Engineer: The target is a bacterial DUF5615 domain-containing protein, and the binder is a 90-residue minibinder.

Target sequence: MRIILDNCTPAPLRRHLVGHEVTLAAQRGWAALSNGDLIKVAESEFDLLITCDRNLRYQQNLTGRTIAILELGVQQWPDLKPLAPMVAQAVDTISPGQYLIILERE

Starting binder: SEEKELKKLIRELFRELAEHGMDKEEVEELAYKAEELVDNGDFDELDDVLDKLFDAMVDNPDARKNFKKFQEKFNKIVSIIDRLKEEEKQ

A model of the two together, with the target as the first chain:
């Protein structure tokens, strides 16, 4: 898949997504875009957006889009690193237009 | 140039880490090595050096307290490296 990471997603995650094309938003000059604007520019070129902005589904109208979204419940690499295998598995199984959330266990 | 900006960002990141509890001499040695790798165009090895540093920050309690700021700078550094590697393939 063609995957884009928003600017808040820890870059080290990219090395755990084996077999995918991973692009950082900053690499495209999109680091300052809101999530809504990022989705608009990304949806024609990417299959999946990974974001650590919680509650994106409450902030944006996501109706009818084909880009998949994987929301991370943690924002910092020390908290995300133990979850990287779960993230990789979710990436391998996510379908077009699907919205998945990976949370740290409560 | 992007290489000059990359070296500046690497230097800034490593300086901030030394201010937040990492061994200053070790950090300066790694910064020197990273800048040499930029000059030589050894971006694959540079990625490895930076990944090792980022993992070491996970184990450092003081760096962990301010990790969001380090992560933002690291993401920018990686994005520049990825662009430079793409240009080499063309």
């Amino acid at each position: 898949m063609r995957i884009i990471l928003d600017n808040c997603t820890p870059a080290p995650l990219r090395r755990h997504l084996v077999g995918h094309e991973v692009t950082l938003a900053a690499q495209r000059g999109w680091a300052a875009l809101s999530n809504g604007d990022l989705i608009k520019v990304a949806e024609s070129e990417f299959d999946l957006l990974i974001t650590c902005d919680r509650n994106l589904r409450y902030q944006q109208n996501l109706t009818g889009r084909t880009i998949a979204i994987l929301e991370l419940g943690v924002q910092q690499w020390p908290d995300l690193k133990p979850l990287a295998p779960m993230v990789a598995q979710a990436v391998d199984t996510i379908s077009p237009g699907q919205y998945l959330i990976i949370l740290e266990r409560e | 140039s992007e290489e000059k900006e990359l070296k500046k960002l690497i230097r800034e990141l490593f300086r901030e880490l030394a201010e937040h509890g990492m061994d200053k001499e070790e950090v300066e040695e790694l910064a020197y090595k990273a800048e040499e790798l930029v000059d030589n165009g050894d971006f694959d090895e540079l990625d490895d050096v930076l990944d090792k540093l980022f993992d070491a920050m996970v184990d450092n309690p003081d760096a962990r307290k301010n990790f969001k700021k380090f992560q933002e700078k690291f993401n920018k550094i990686v994005s520049i490296i990825d662009r430079l590697k793409e240009e080499e393939k063309q």

What is the site like?

Analyst: It includes the target's Asn7, the stretch from Thr9 to His16, Leu24 to Gly29, and Gln75 to Lys81, mixing prolines and other nonpolar residues with charged and polar ones. Every structure and binding effect here is computed from modelled interfaces, and none is measured.

Engineer: In the first round, would tyrosine in place of the binder's Phe67 help or hurt?

Analyst: Hurt, by prediction. Neither version settles into a reliable pose, so no contact explains the added hydroxyl's cost.

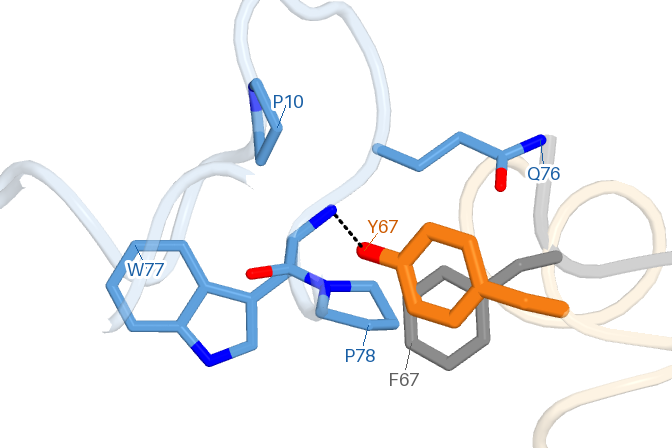
Tyrosine in place of Phe67 near target Pro10, Gln76, Trp77 and Pro78, with the old side chain gray, the new orange and the target blue. Only one of the repeated predictions is pictured each time, with dashes for its possible hydrogen bonds; the discussion ignores those that don't recur across predictions.

Engineer: How does alanine in place of Val58 affect the favourability of binding?

Analyst: It goes up in the model, making this the running best. A credible pose appears, with Ala58 in helix 3 against the target's Pro78. The smaller side chain may allow a closer approach.

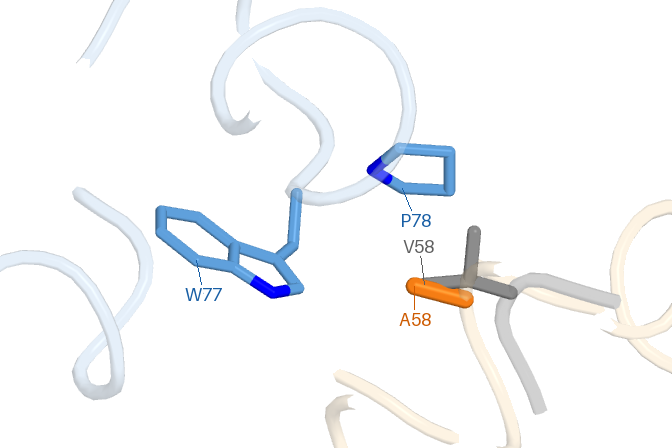
Alanine in place of Val58, with target Trp77 and Pro78.

Engineer: Is methionine in place of Arg83 a gain, a loss or neutral?

Analyst: A predicted gain, and it stays. In helix 4, arginine's hydrogen bond to the target's Ala26 backbone gives way to methionine packing on target Gln27, while binder Glu86 loses its bond to that glutamine. An uncharged chain may suit this edge better.

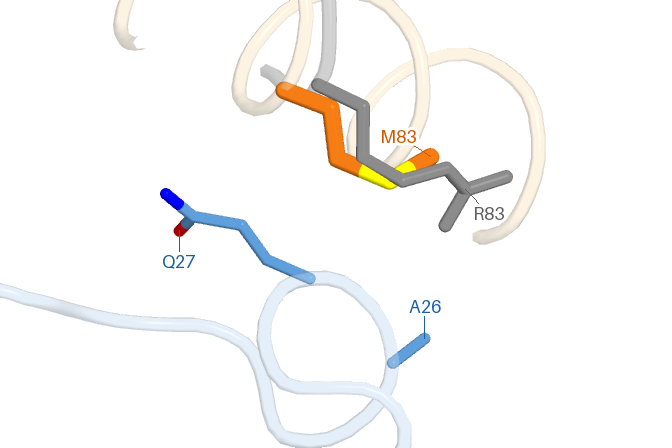
Methionine in place of Arg83, with target Ala26 and Gln27.

Engineer: What's the verdict on leucine in place of Glu2 and glutamine in place of Asp82?

Analyst: Favourable: predicted binding improves, and both are kept. Position 2 makes no lasting target contact. Gln82 rests on target Gln27 as aspartate did, and binder Glu86 regains its hydrogen bond there. Neither substitution can take sole credit.

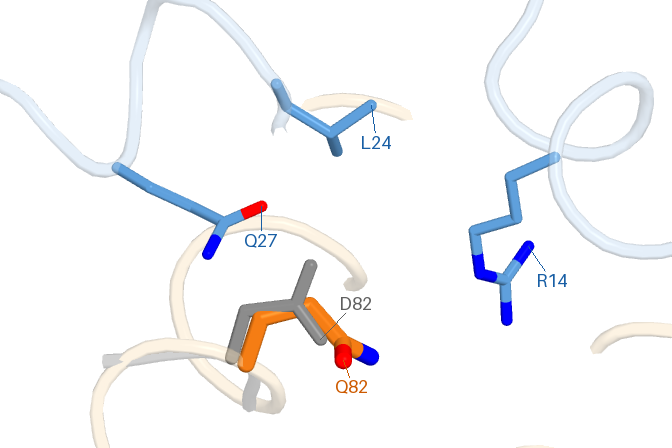
Glutamine in place of Asp82, with target Arg14, Leu24 and Gln27.

Engineer: Imagine the running best with lysine in place of Arg64 and arginine in place of Val78. How does affinity compare?

Analyst: Predicted affinity is far lower, with no dependable pose. Arg64 had hydrogen-bonded to target Gln76, packed on Pro78 and paired with Asp79. Val78 had nestled against target Ala11, Arg14 and Leu24, where a long positive chain plausibly fits badly, though either change could be responsible.

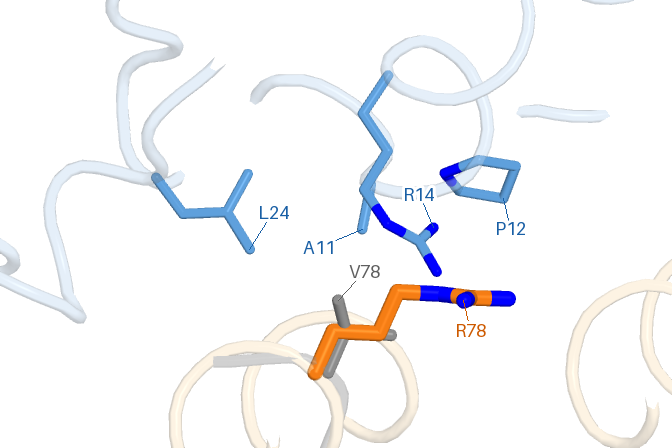
Arginine in place of Val78, overlaid on the earlier pose, with target Ala11, Pro12, Arg14 and Leu24.

Engineer: Would leucine in place of Asp51, alanine in place of Ser79 and asparagine in place of Gln82 help?

Analyst: They hurt predicted binding. Position 51 trades salt bridges with target Arg14 and Arg15 for packing on Pro12 and Arg15. Ala79 still touches target Ala26, and Asn82 adds a hydrogen bond to target Gln27. The cause isn't isolated.

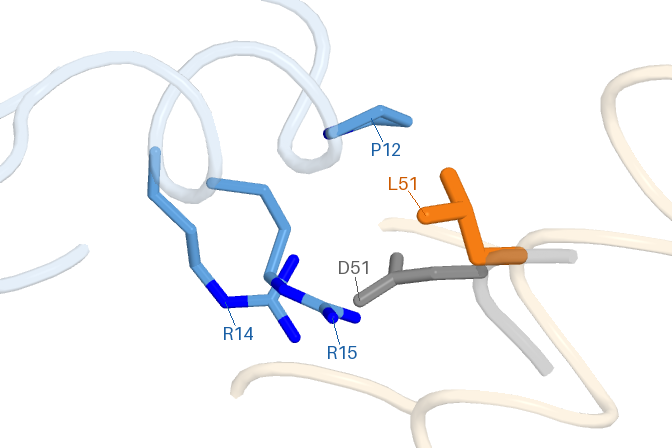
Leucine in place of Asp51, with target Pro12, Arg14 and Arg15.

Engineer: What does leucine in place of Asn75 do to favourability?

Analyst: It drops sharply in the model. Asparagine's amide had hydrogen-bonded to the target backbone at Asn7, Thr9 and Ala11; leucine can only pack, on target Asn7 and Ala26. Binder Gln71 switches from the target backbone at Gln75 and Trp77 to Thr9 and Ala11, and binder Asp47 loses its salt bridge to target Arg14. In this setting, the rearrangement apparently fails to compensate.

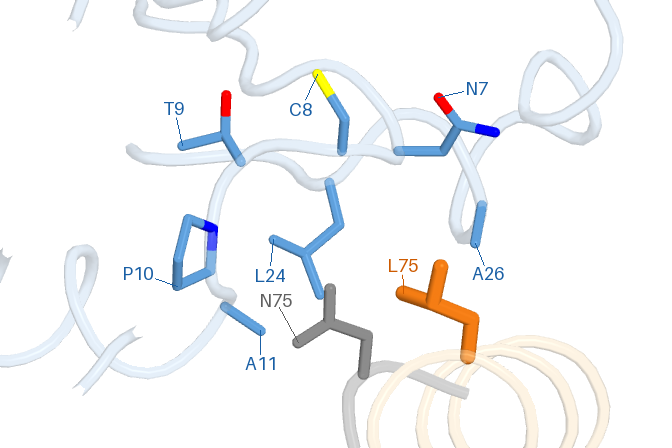
Leucine in place of Asn75, with target Asn7, Thr9, Ala11 and Ala26.

Engineer: How would you label leucine in place of Asp51, lysine in place of Arg64 and tryptophan in place of Phe67?

Analyst: A large predicted loss. Leu51 again forgoes the salt bridges. Lys64 keeps target Pro78 but misses Gln76 and Asp79, perhaps for lack of arginine's broad bonding group. Trp67 covers the same target residues as phenylalanine, Gln76 through Pro78, and binder Val78 leaves target Arg14.

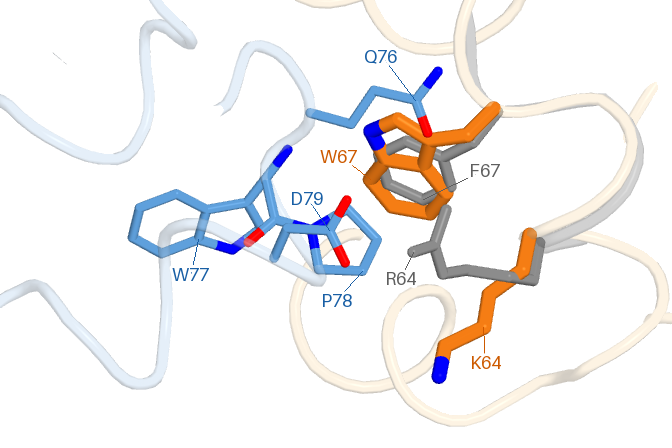
Tryptophan in place of Phe67 and lysine in place of Arg64, with target Gln76 through Asp79.

Engineer: And the verdict on isoleucine in place of Phe74 with aspartate in place of Glu86?

Analyst: Neutral. Predicted binding is about unchanged, and neither is kept. Isoleucine loses the ring's contact with target Ala11 and Pro12, and the shorter Asp86 only grazes target Gln27. Other bonds go too, though binder Asp47 gains contacts with target Arg15, which may offset the losses.

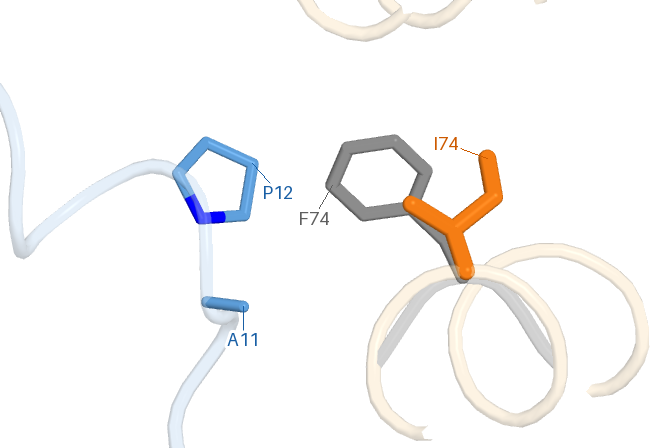
Isoleucine in place of Phe74, with target Ala11 and Pro12.

Engineer: Picture methionine in place of Phe54, tryptophan in place of Phe67 and leucine in place of Asn75. How does affinity compare?

Analyst: It is predicted higher, so all three carry forward. The pose shifts. Met54 only brushes target Pro12 and Trp77, where phenylalanine packed, while Trp67 spans target Pro10, Pro12, Gln76 and Trp77. Binder Lys52 and Asp55 gain packing on target Arg15. Leu75 again gives up its predecessor's backbone bonds, but binder Gln71 now holds those same partners. Leucine was costly alone, so its effect seems to depend on its neighbours.

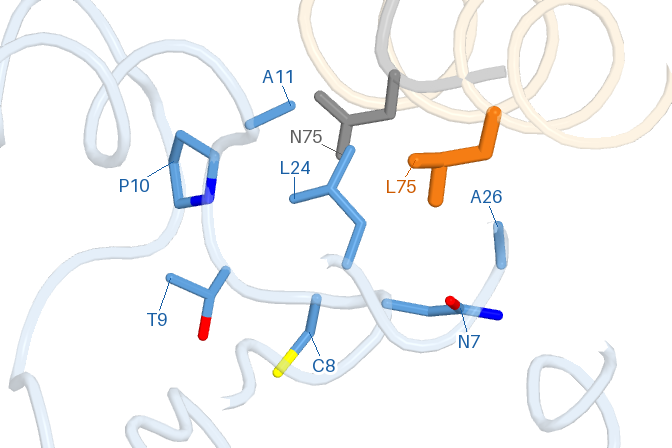
Leucine in place of Asn75, with target Asn7, Thr9, Ala11 and Ala26.

Engineer: Would tyrosine in place of Gln71 help or hurt?

Analyst: Hurt badly, the prediction says, and the pose becomes uncertain. Glutamine had packed on target Pro10 and bonded to the backbone of Asn7, Thr9 and Ala11. An amide both donates and accepts hydrogen bonds in a compact space, which a bulky phenol probably cannot reproduce.

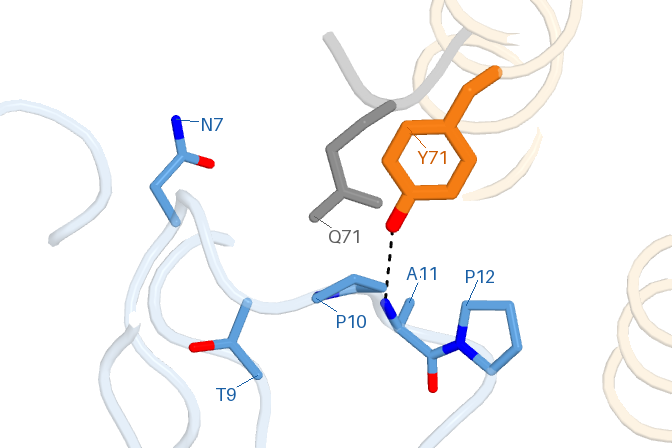
Tyrosine in place of Gln71, with target Asn7 and Thr9 through Pro12.

Engineer: How does favourability respond to tryptophan in place of Asp51, threonine in place of Leu75 and leucine in place of Ser79?

Analyst: Computed favourability falls steeply, leaving no trustworthy pose. Asp51 had paired with target Arg14, Leu75 had packed on target Asn7 and Ala26, and Ser79 had grazed that alanine. Crowding at 51 or 79 is possible but unproven.

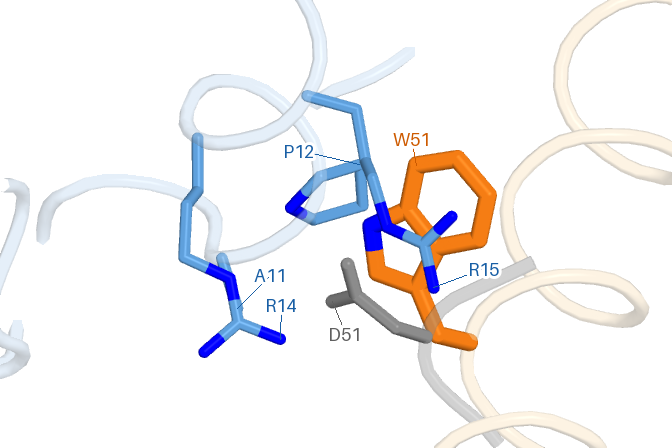
Tryptophan in place of Asp51, with target Ala11, Pro12, Arg14 and Arg15.

Engineer: Gain, loss or neutral for glutamate in place of Asp47, tyrosine in place of Met54 and leucine in place of Trp67?

Analyst: A heavy predicted loss. Glu47 gains a salt bridge to target Arg14, and Tyr54 packs on target Pro12 and Trp77. But Leu67 reaches only target Gln76 and Pro78, the pose moves, and binder positions 51 and 52 stop packing on target Arg15. Losing the broad ring may outweigh the additions.

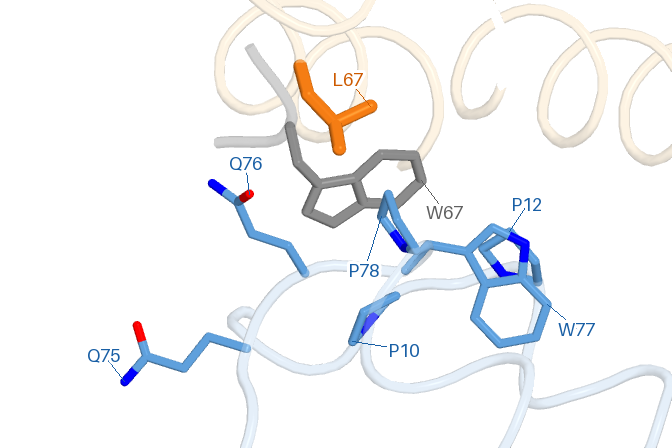
Leucine in place of Trp67, with target Pro10, Pro12 and Gln75 through Pro78.

Engineer: What's your verdict on isoleucine in place of Asp47 and leucine in place of Asp51?

Analyst: Favourable for predicted binding, and both join the running best. Ile47 lightly touches target Arg14 and Gln27, where aspartate had no stable contact. Leu51 packs on target Ala11, Pro12, Arg14 and Arg15, while binder Asp48 moves its salt bridge from Arg15 to Arg14. Leu51 appeared in two losing combinations; here it may benefit from wider packing and a neighbour that takes over the charge pairing.

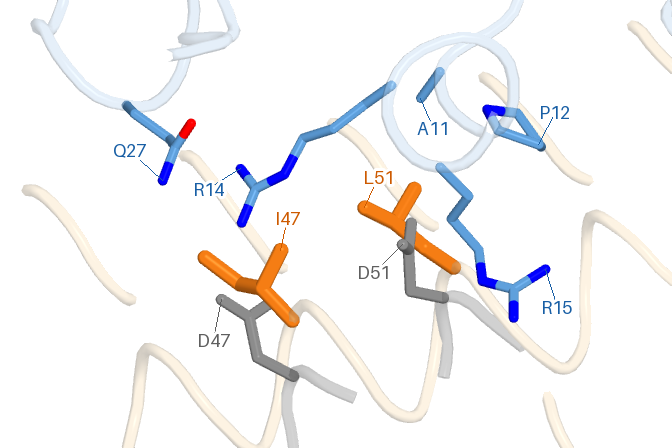
Leucine in place of Asp51 and isoleucine in place of Asp47, with target Ala11, Pro12, Arg14, Arg15 and Gln27.

Engineer: Suppose we have threonine in place of Lys52, asparagine in place of Asp55 and glutamate in place of Gln82. What of affinity?

Analyst: Much lower by prediction, without a convincing pose. Asp55 had formed salt bridges with target Arg15 and Lys81 and hydrogen bonds with His16 and Trp77, so removing its charge is the chief suspect. However, Lys52's packing on target Arg15 and Gln82's on target Gln27 through Gly29 are also at stake.

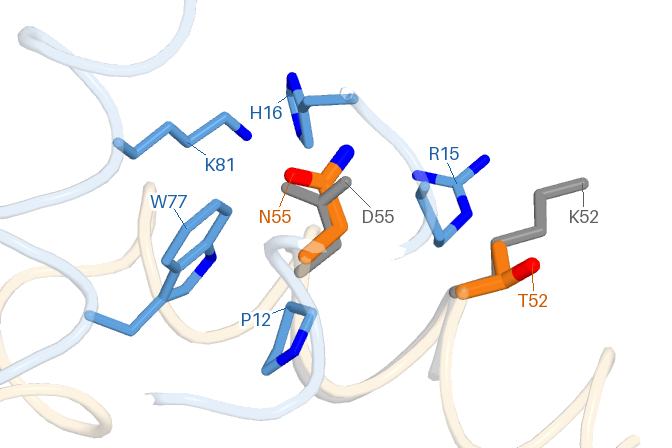
Asparagine in place of Asp55 and threonine in place of Lys52, overlaid on the earlier pose, with target Pro12, Arg15, His16, Trp77 and Lys81.

Engineer: Would proline in place of Ala63, phenylalanine in place of Trp67 and histidine in place of Gln71 help?

Analyst: They hurt predicted binding greatly. Position 63 loses its faint contact with target Pro78, and proline can strain a helix. Phe67 misses target Gln76, and His71 keeps the backbone bond to target Ala11 but loses Asn7 and Thr9. Binder Leu51 also leaves target Ala11 and Pro12. Any of these could contribute.

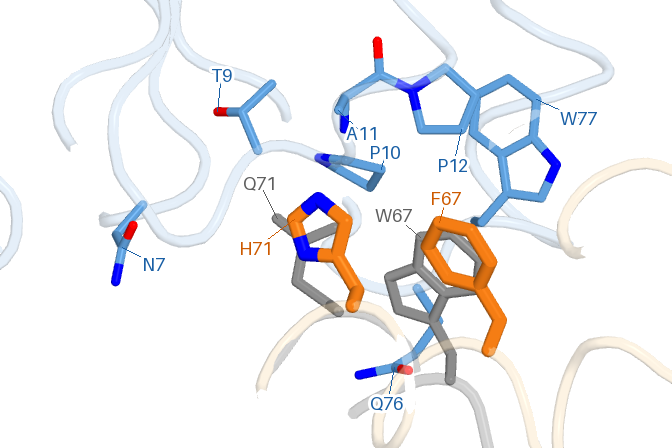
Phenylalanine in place of Trp67 and histidine in place of Gln71, with target Asn7, Thr9 through Pro12, Gln76 and Trp77.

Engineer: How is favourability affected by alanine in place of His20?

Analyst: It is essentially unaffected in the model, and histidine stays. Neither side chain at this helix 1 position makes sustained target contact.

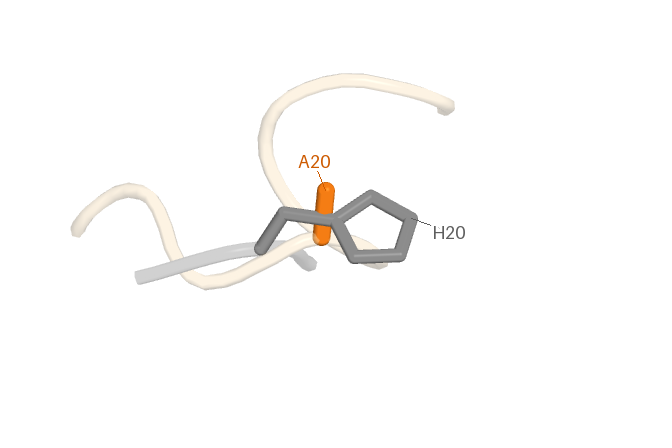
Alanine in place of His20, with no target residue close enough to draw.

Engineer: What label fits alanine in place of the binder's Glu26, leucine in place of its Ala31 and lysine in place of its Asn60?

Analyst: A predicted gain, and all are kept. These positions, in helix 2 and a loop, make no steady target contact before or after, so the contacts offer no explanation.

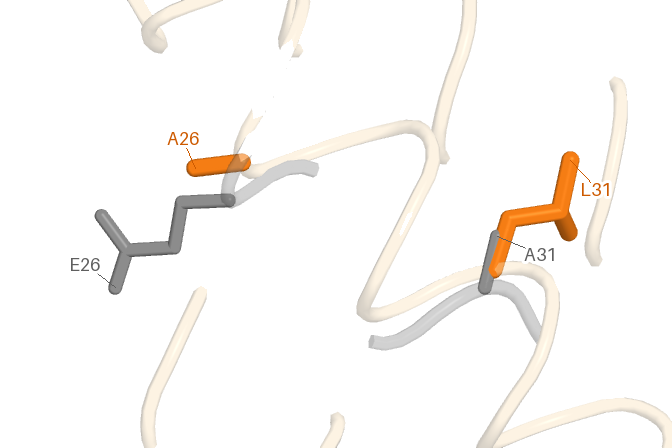
Alanine in place of binder Glu26 and leucine in place of binder Ala31, with no target residue close enough to draw.

Engineer: Which design is best overall?

Analyst: That last one, with a confidently modelled interface and far better predicted binding than the start.

Final binder: SLEKELKKLIRELFRELAEHGMDKEAVEELLYKAEELVDNGDFDELIDVLLKLMDAMADKPDARKNWKKFQEKFLKIVSIIQMLKEEEKQ

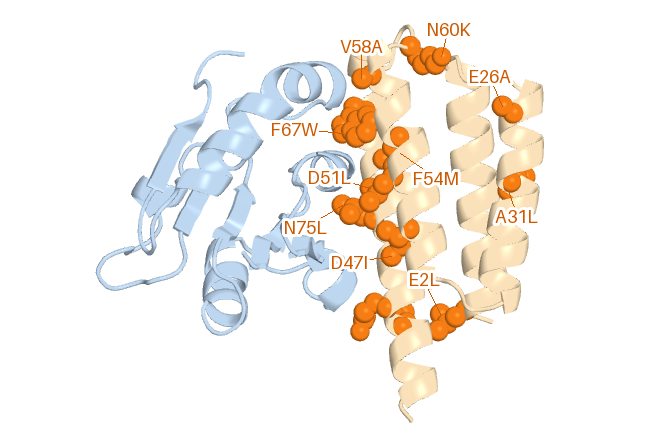
The final complex, with the target pale blue, the binder pale orange and side chains differing from the start as orange spheres.

Engineer: So what does this target want from a binder?

Analyst: The predictions favour an interface carried by helices 3 and 4. Helix 3 supplies acids at 48 and 55 for the target's Arg14, Arg15 and Lys81, leucine between them at 51 against target Ala11 and Pro12, and a small residue at 58. Helix 4 supplies arginine at 64 for target Asp79, tryptophan at 67 across target Pro10, Pro12 and Trp77, and glutamine at 71 for the backbone of the target's Asn7 loop. Nonpolar residues at 74, 75 and 78, with glutamine at 82, cover target Asn7, Ala11 and the region from Leu24 to Gly29.

The predictions argue most directly against tyrosine at 71. With less certainty, since they come in combinations, avoid histidine there, a neutral 55, lysine at 64, a smaller 67, tryptophan at 51 and arginine at 78. The leucines at 51 and 75 are favoured only in the right company, apparently where neighbours take over the polar bonds they give up.